The starting design is a 77-residue minibinder, modelled against a DUF3887 domain-containing protein from Flavobacteriaceae.

Target sequence: MRHNIFLFCIVLAVGLSSCAQDYKKLSDSEIDKSKVRIAQEFATNYLNQSKNGMTYVFKDEATSELKNLLTPETQKNVYQSIKKQFGDFQNLEYIETYADKNVVSSGIQRFKGSFGEKDKKLEVRVVLDQTDKVAGFWIKPWSDMLK

Starting binder: MSDEERAELFRREIEEFLRRKGVKNFEIKEVTFNSDEAKFKLIIEVDGNELQLYAKSKIVSIEAVLRIIDEFIEEIQ

The predicted pose of the binder on its target:
């Protein structure tokens, strides 16, 4: 018997396309560890603050458009939905990077987020723009393929 | 066209799309445009699963929104 409970939470200041044809999966030697660190620190800090009932306060790590979308109210609504369906954020594991074929230095950092006490894995996807600012943030069911 | 008129058009198109896909249990909880702040917000529920989309309004088209909803439906099924 299979229970499928899904949440898509998508916060985008950049294009709504996530078509795999527009992205190239990077090999280990191509991965820029500084970009991974930027994305992982953002997502981890954001989710930990939400878990603790706090509002994440932006500095200069995100585009102004993303900051405008992730208001205190939006942050509460998003985490309330996650917690209801999957439980509290636990851990974030880096998985892979895709480079945008059309926008130099822009790309996707994909993480597996652990929620609740057992086997609640979600994709936490961070989109960095060409200046290494967070421009998009996705929380959705994990898929081995980029969707 | 006003924010309210645009939101109503999106709501109608989304409902029609969901019906064409054979979705029986859905609720469109929110569809809003805020031109002054350049924001779009969408919240829908399908068979107990929730989609929340927050986007810059300039990048929003009905085609893009329906593509996201289609992916969401495919993950549920």
């Amino acid at each position: 018997m299979r229970h499928n409970i899904f949440l898509f939470c998508i916060v985008l200041a950049v294009g709504l396309s996530s078509c795999a044809q527009d992205y190239k999966k990077l090999s280990d030697s191509e991965i820029d560890k500084s970009k991974v660190r930027i994305a992982q620190e953002f997502a981890t800090n954001y989710l930990n603050q939400s878990k603790n009932g706090m509002t994440y306060v932006f500095k200069d790590e995100a585009t102004s458009e993303l900051k405008n979308l992730l208001t205190p109210e939006t942050q509460k609504n998003v985490y309330q939905s996650i917690k209801k369906q999957f439980g509290d954020f636990q851990n974030l594991e880096y998985i892979e990077t895709y480079a945008d074929k059309n926008v130099v230095s822009s790309g996707i950092q994909r993480f597996k987020g652990s929620f609740g006490e057992k086997d609640k894995k979600l994709e936490v996807r961070v989109v960095l723009d060409q200046t290494d600012k967070v421009a998009g943030f996705w929380i959705k069911p994990w898929s081995d393929m980029l969707k | 066209m006003s924010d309210e008129e645009r939101a109503e058009l999106f709501r109608r198109e989304i409902e029609e799309f969901l019906r064409r896909k054979g979705v029986k249990n859905f609720e469109i909880k929110e569809v809003t445009f805020n031109s002054d702040e350049a924001k779009f917000k969408l919240i829908i529920e399908v068979d107990g699963n929730e989609l929340q989309l927050y986007a810059k309004s300039k990048i929003v088209s009905i085609e893009a929104v329906l593509r996201i909803i289609d992916e969401f439906i495919e993950e549920i099924q």

The binder lays its third strand alongside a greasy loop near the target's N terminus, with E50, Q52, Y54 and K56 making backbone hydrogen bonds to target F6 through L12. Binder K39 and Y54 lean against the target's helices, while E71 and E75, on the binder's second helix, form salt bridges with target K140 and K147.

Nothing here is measured in a lab: structures and outcomes alike are computed. Each variant is built on the current lead, and its mutations carry forward only if it takes over.

When E to D at position 50 and E to Q at position 75 go into the starting design, predicted binding is greatly weakened. The shorter D50 loses the hydrogen bond to target S81 and the backbone pairing with F6 and F8. Neutral Q75 gives up the salt bridge to target K147 and rests on P141. Either change could be responsible.

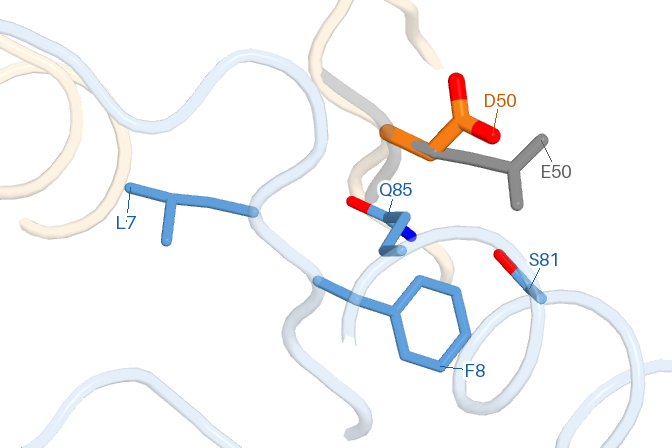
Binder E to D at position 50 near target L7, F8, S81 and Q85, with the old side chain gray, the new one orange and target residues blue. Here and below, any dashes link polar atoms that lie close in one sampled model; the text follows the consensus of the predictions, so the two can differ.

Relative to the current lead, Q to E at position 52, L to K at 53 and I to V at 59 strongly disfavor the modelled complex. No reliable arrangement emerges. Binder L53 had rested on target I10, and I59 on L12 and V14 through L16, so adding charges and trimming a side chain along this oily stretch is plausibly costly.

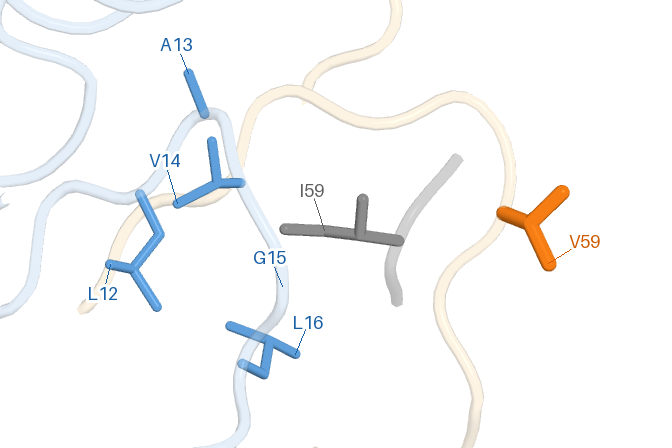
Binder I to V at position 59, overlaid on the earlier pose, with target L12 through L16.

The form with N to D at position 49, K to F at 56 and I to L at 76 is predicted to grip the target far less tightly. Its placement is too uncertain to read new contacts. Previously, binder N49 hydrogen-bonded to the backbone of target F6, K56 lay against E65, and I76 hardly reached the target. Aspartate lacks asparagine's side-chain hydrogen bond donor, which may matter.

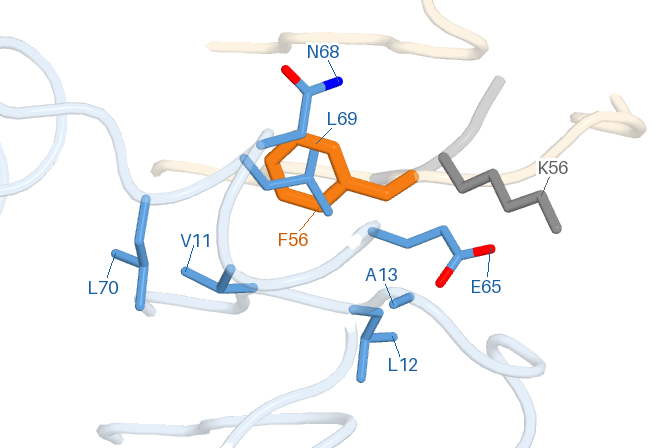
Binder K to F at position 56, overlaid on the earlier pose, near target L12, E65, N68 and L69.

All told, the variant with N to V at position 49, A to L at 55 and I to A at 68 is expected to bind much more weakly. Binder V49 trades its hydrogen bond for contact with target N4 and I5, and L55 reaches V11. But the small A68 lets go of target L16, and binder Y54 loses its backbone pairing with L12.

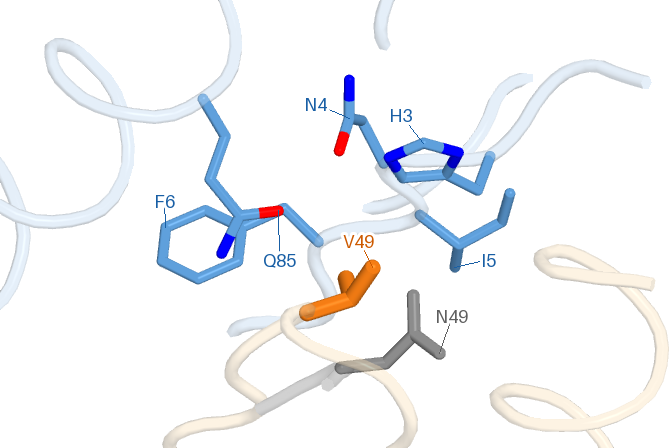
Binder N to V at position 49, with target N4, I5 and F6.

Once L to I at position 51 and K to N at 56 are introduced, the design becomes a tighter binder in the prediction, and takes over as the current lead. The contacts do not explain why. Binder I51 leaves target F8, while N56 loses the pairing with L12 and only grazes E65 and L69. Elsewhere, binder I68 moves from target L16 to W138.

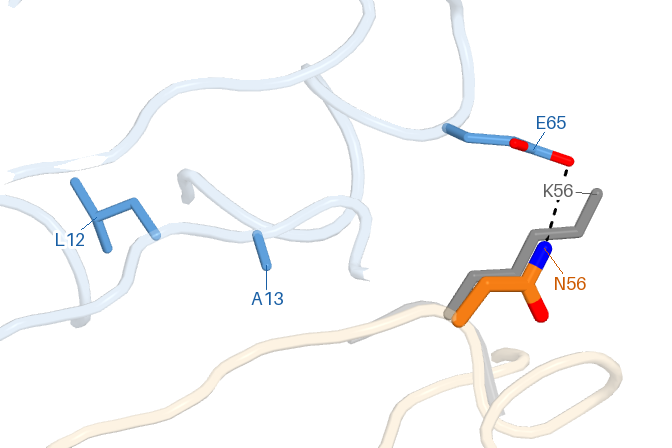
Binder K to N at position 56, with target L12, A13 and E65.

Applied to this new lead, Q to W at position 52 and Y to W at 54 are predicted to be highly detrimental to binding. The complex has no dependable structure. Binder Y54 had been lying against target T74 and V78, with Q52 loosely alongside, and paired tryptophans may be too bulky for that helical surface.

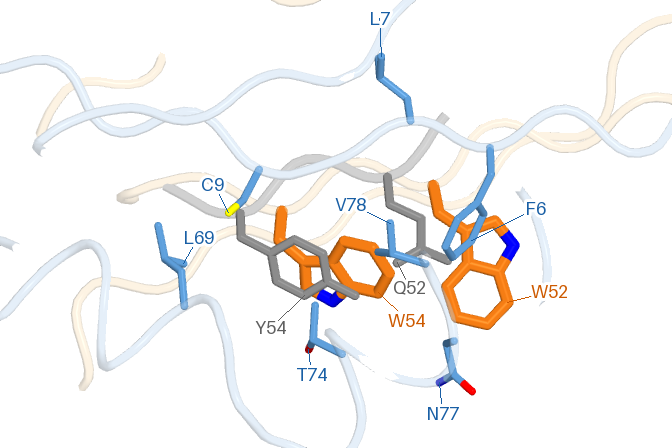
Binder Y to W at 54 and Q to W at 52, near target C9, T74, N77 and V78.

With L to S at position 53 and Y to M at 54, computed binding is sharply weakened, and the binder finds no convincing placement. Binder L53 had no lasting target contact in the current lead, so suspicion falls on losing the Y54 ring from target T74 and V78, though serine could also loosen the strand.

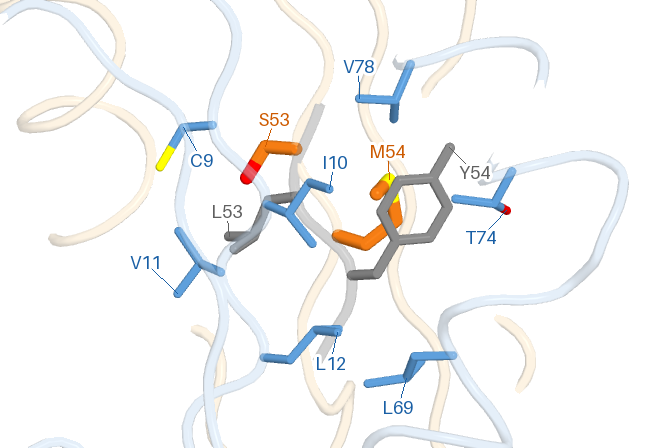
Binder Y to M at 54 and L to S at 53, near target I10, V11, T74 and V78.

Against the current lead, Q to W at position 52, L to W at 53 and Y to I at 54 seem to disfavor the predicted complex heavily. Binder W52 gains contact with target F8, N77 and V78 and pairs with the C9 backbone, while W53 only brushes C9 and I10. Binder I54 keeps target T74 but exchanges V78 for L69, and F72 loses target F8. The extra contact at 52 evidently does not rescue the combination.

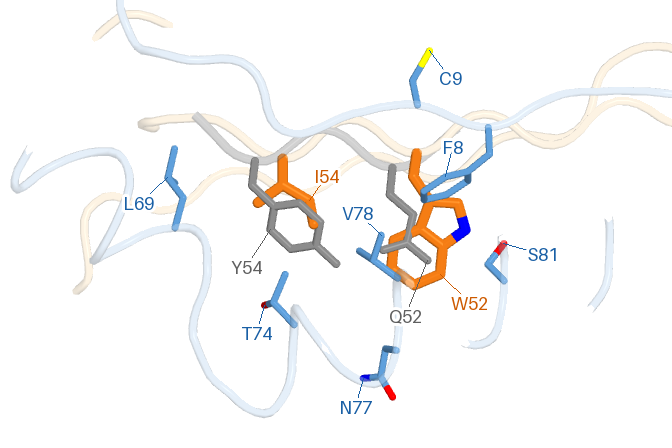
Binder Q to W at 52 and Y to I at 54, with target F8, L69, T74, N77 and V78.

The form carrying E to D at position 71 and I to L at 76 grips the target about as tightly in the model, so the current lead stays. The shorter D71 loses the salt bridge to target K140, while L76 adds a backbone hydrogen bond to target R2. That bridge may be dispensable, or offset by gains near the target's N terminus.

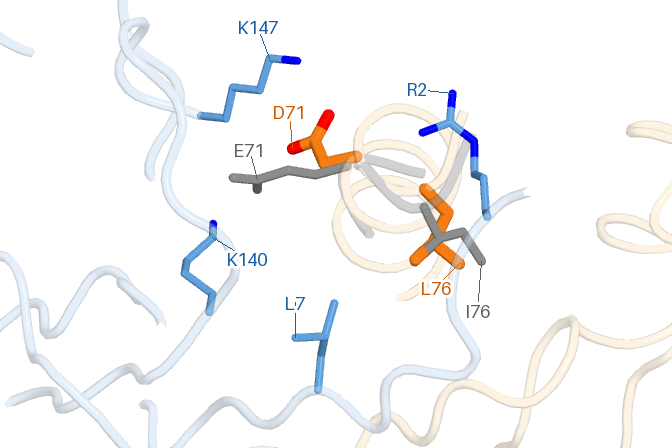
Binder I to L at 76 and E to D at 71, with target R2, L7, K140 and K147.

Overall, the variant with E to V at position 71, E to Q at 75 and I to V at 76 is predicted to bind much as before, and is not kept. The salt bridges from binder 71 and 75 vanish. However, V71 still rests on target K147, Q75 hydrogen-bonds to the backbone of P141 and W142, and V76 meets L7. Neutral contacts can apparently stand in for charged ones here.

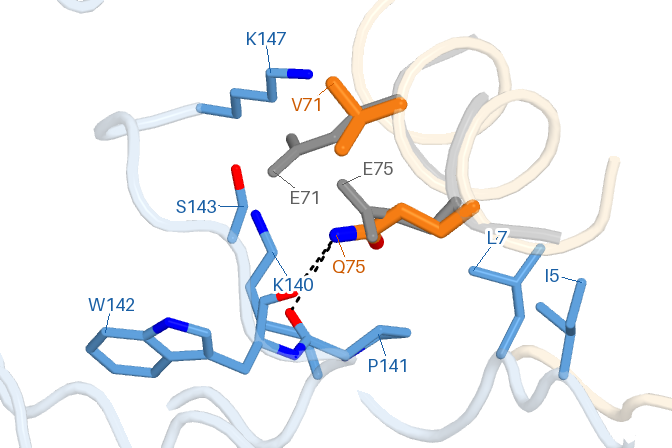
Binder E to Q at 75 and E to V at 71, with target K140, P141, W142 and K147.

After I to T at position 51, L to F at 53 and F to I at 72, the design is expected to bind more tightly, and it becomes the current lead. Binder T51 and F53 engage target F8 and V11, where their predecessors had no steady partner, and I72 shifts from F8 to F6. Binder Q52 also gains target V78, and Y54 pairs with the V11 backbone. The set seems to fit the greasy loop better, though no single mutation can claim the credit.

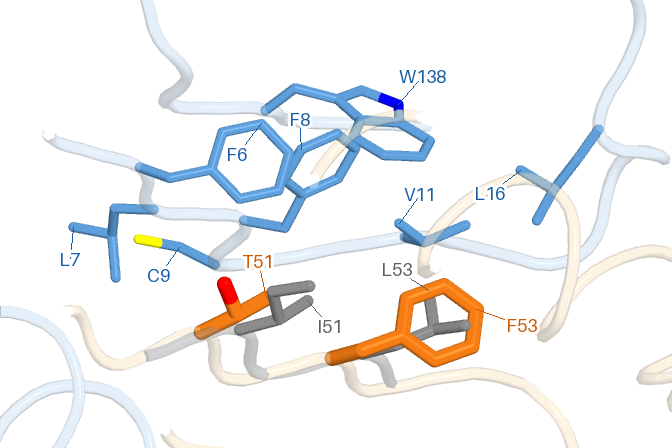
Binder L to F at 53 and I to T at 51, with target F6, F8, C9 and V11.

In this background, Q to F at position 52, F to L at 53 and E to K at 74 are predicted to be very harmful to binding. Binder F52 spreads over target L7, N77, V78 and S81, but L53 moves from V11 to I10, and Y54 pairs with L12 instead of V11, suggesting a slipped strand alignment. The charge reversal at binder 74 also removes a salt bridge to target K147.

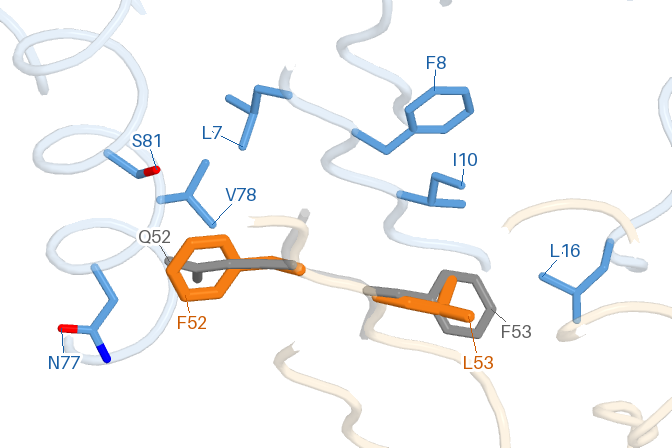
Binder Q to F at 52 and F to L at 53, with target F8, I10, N77, V78 and S81.

When T to S at position 51 and Y to I at 54 enter the current lead, modelled binding drops steeply. Binder S51 stays on target F8 and adds a hydrogen bond to its backbone. But I54 abandons target T74 and V78 for L69, and its backbone pairing moves from V11 to I10 and L12. The tyrosine may help hold the strand in place.

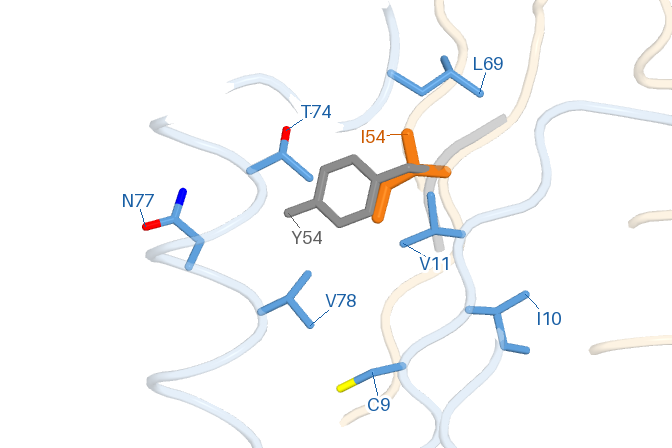
Binder Y to I at position 54, with target I10, V11, L69, T74 and V78.

Compared with the current lead, K to E at position 39, E to Q at 75 and I to V at 76 strongly disfavor the computed complex. Binder K39 had lain across target N68 and L69, whereas E39 scarcely meets L69, and binder E37 loses its hydrogen bond to N68. Binder Q75 keeps only target P141, and V76 has no steady partner. Those last mutations were tolerated in an earlier combination, making position 39 the likelier cause.

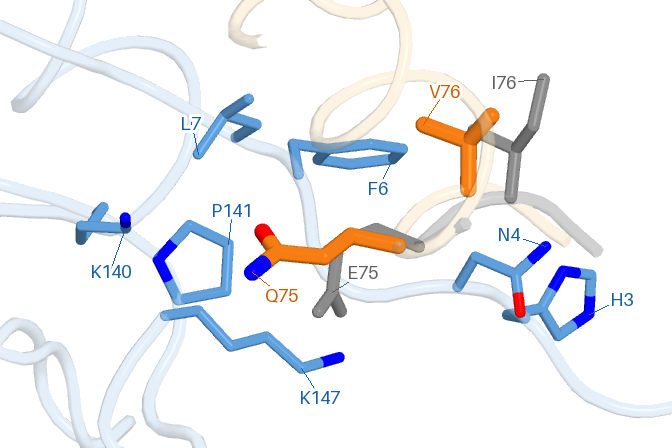
Binder E to Q at 75 and I to V at 76, with target F6, L7, P141 and K147.

The form with T to I at position 51, I to F at 72 and E to Y at 75 is predicted to grip less tightly, a milder setback. The first two mutations restore earlier residues: binder I51 drifts off target F8 and F72 returns to it. Binder Y75 keeps target P141 but loses F6 and the K147 salt bridge.

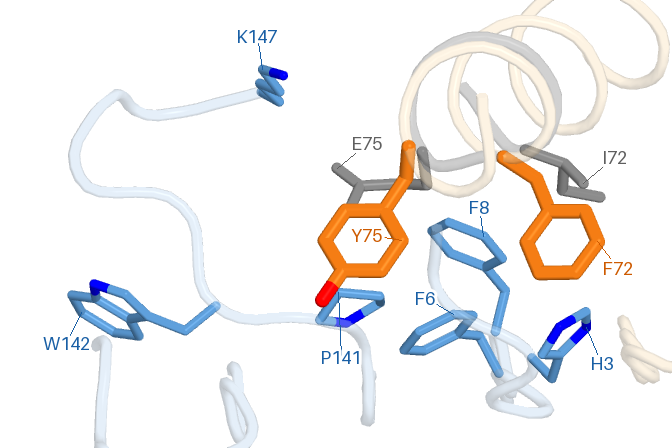
Binder E to Y at 75 and I to F at 72, with target F6, F8, P141 and K147.

Taken together, Y to E at position 54, I to L at 72 and E to G at 75 give a variant expected to bind far more weakly, with no trustworthy structure. Binder E54 puts a charge where a ring covered target T74 and V78. Glycine may also destabilize the binder helix where I72 and E75 met target F6.

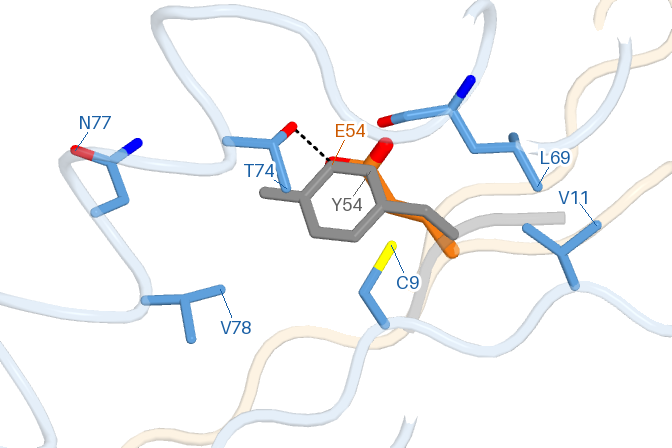
Binder Y to E at position 54, near target V11, L69, T74 and V78.

Once Q to F at position 52 and E to I at 75 are in place, the design is a weaker binder by prediction. Binder F52 covers target N77, V78 and S81, and I75 touches F6, F8 and P141 but loses the K147 salt bridge. Meanwhile binder Y54 loses target V78 and its pairing with V11, so the large neighbor may be displacing it.

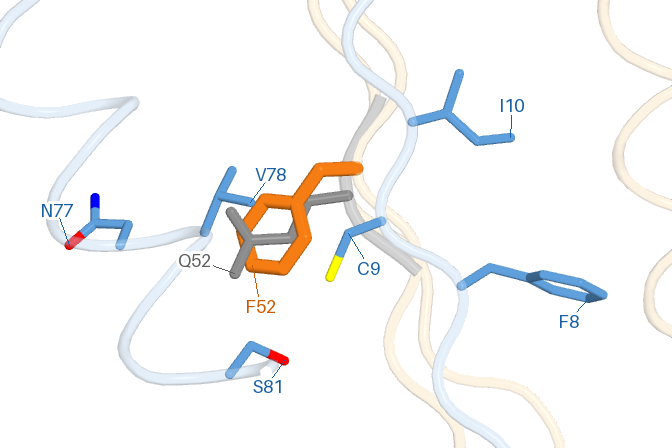
Binder Q to F at position 52, with target I10, N77, V78 and S81.

Applied to the current lead, K to L at position 39, F to L at 53 and E to R at 71 are predicted to be severely detrimental. Binder L39 slips off target N68, and L53 loses V11. Binder R71 hydrogen-bonds to target S18 and the K147 backbone, but places a positive charge beside K140, probably a worse fit than the neutral valine tolerated earlier.

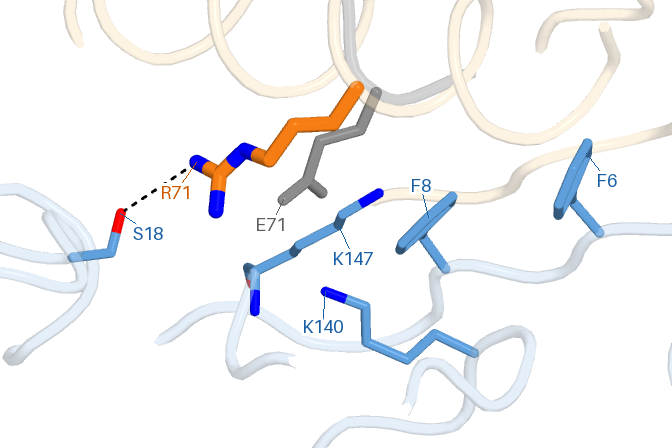
Binder E to R at position 71, with target F8, S18, K140 and K147.

The best design overall is the lead carrying T51, F53, N56 and I72. It is predicted to bind better than the start, with a confidently modelled interface.

Final binder: MSDEERAELFRREIEEFLRRKGVKNFEIKEVTFNSDEAKFKLIIEVDGNETQFYANSKIVSIEAVLRIIDEIIEEIQ

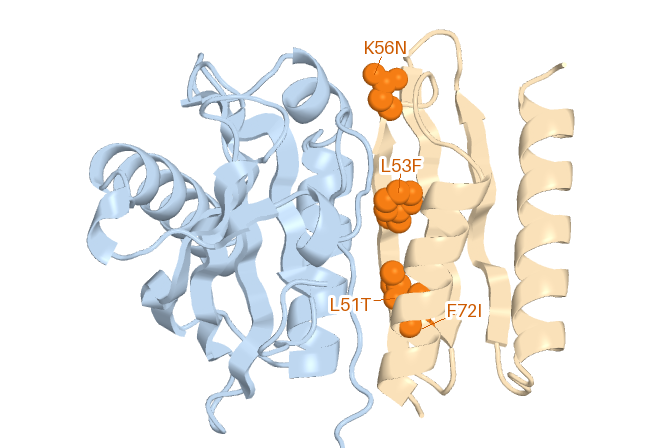
The final complex, with the target pale blue, the binder pale orange and side chains that differ from the start as orange spheres.

The predictions favor a binder strand that pairs with the target's greasy loop around F8, C9 and V11. A small threonine at binder 51, an aromatic ring at 53 and an isoleucine at 72 work as a set against target F8, V11 and F6. Toward the target's helices, the preference is for E50 reaching S81, a slim Q52 by V78, Y54 over T74 and V78, and the long K39 across N68 and L69. Every variant replacing one of these four binder residues fares worse, though always alongside other mutations.

Near target K140 and K147, the models favor acidic or suitable neutral side chains at binder 71 and 75, with E74 retained, while position 76 tolerates leucine or valine. They argue against positive charges facing those lysines, against charges or large rings at binder 52, and against extra contact that comes at the price of the strand's alignment.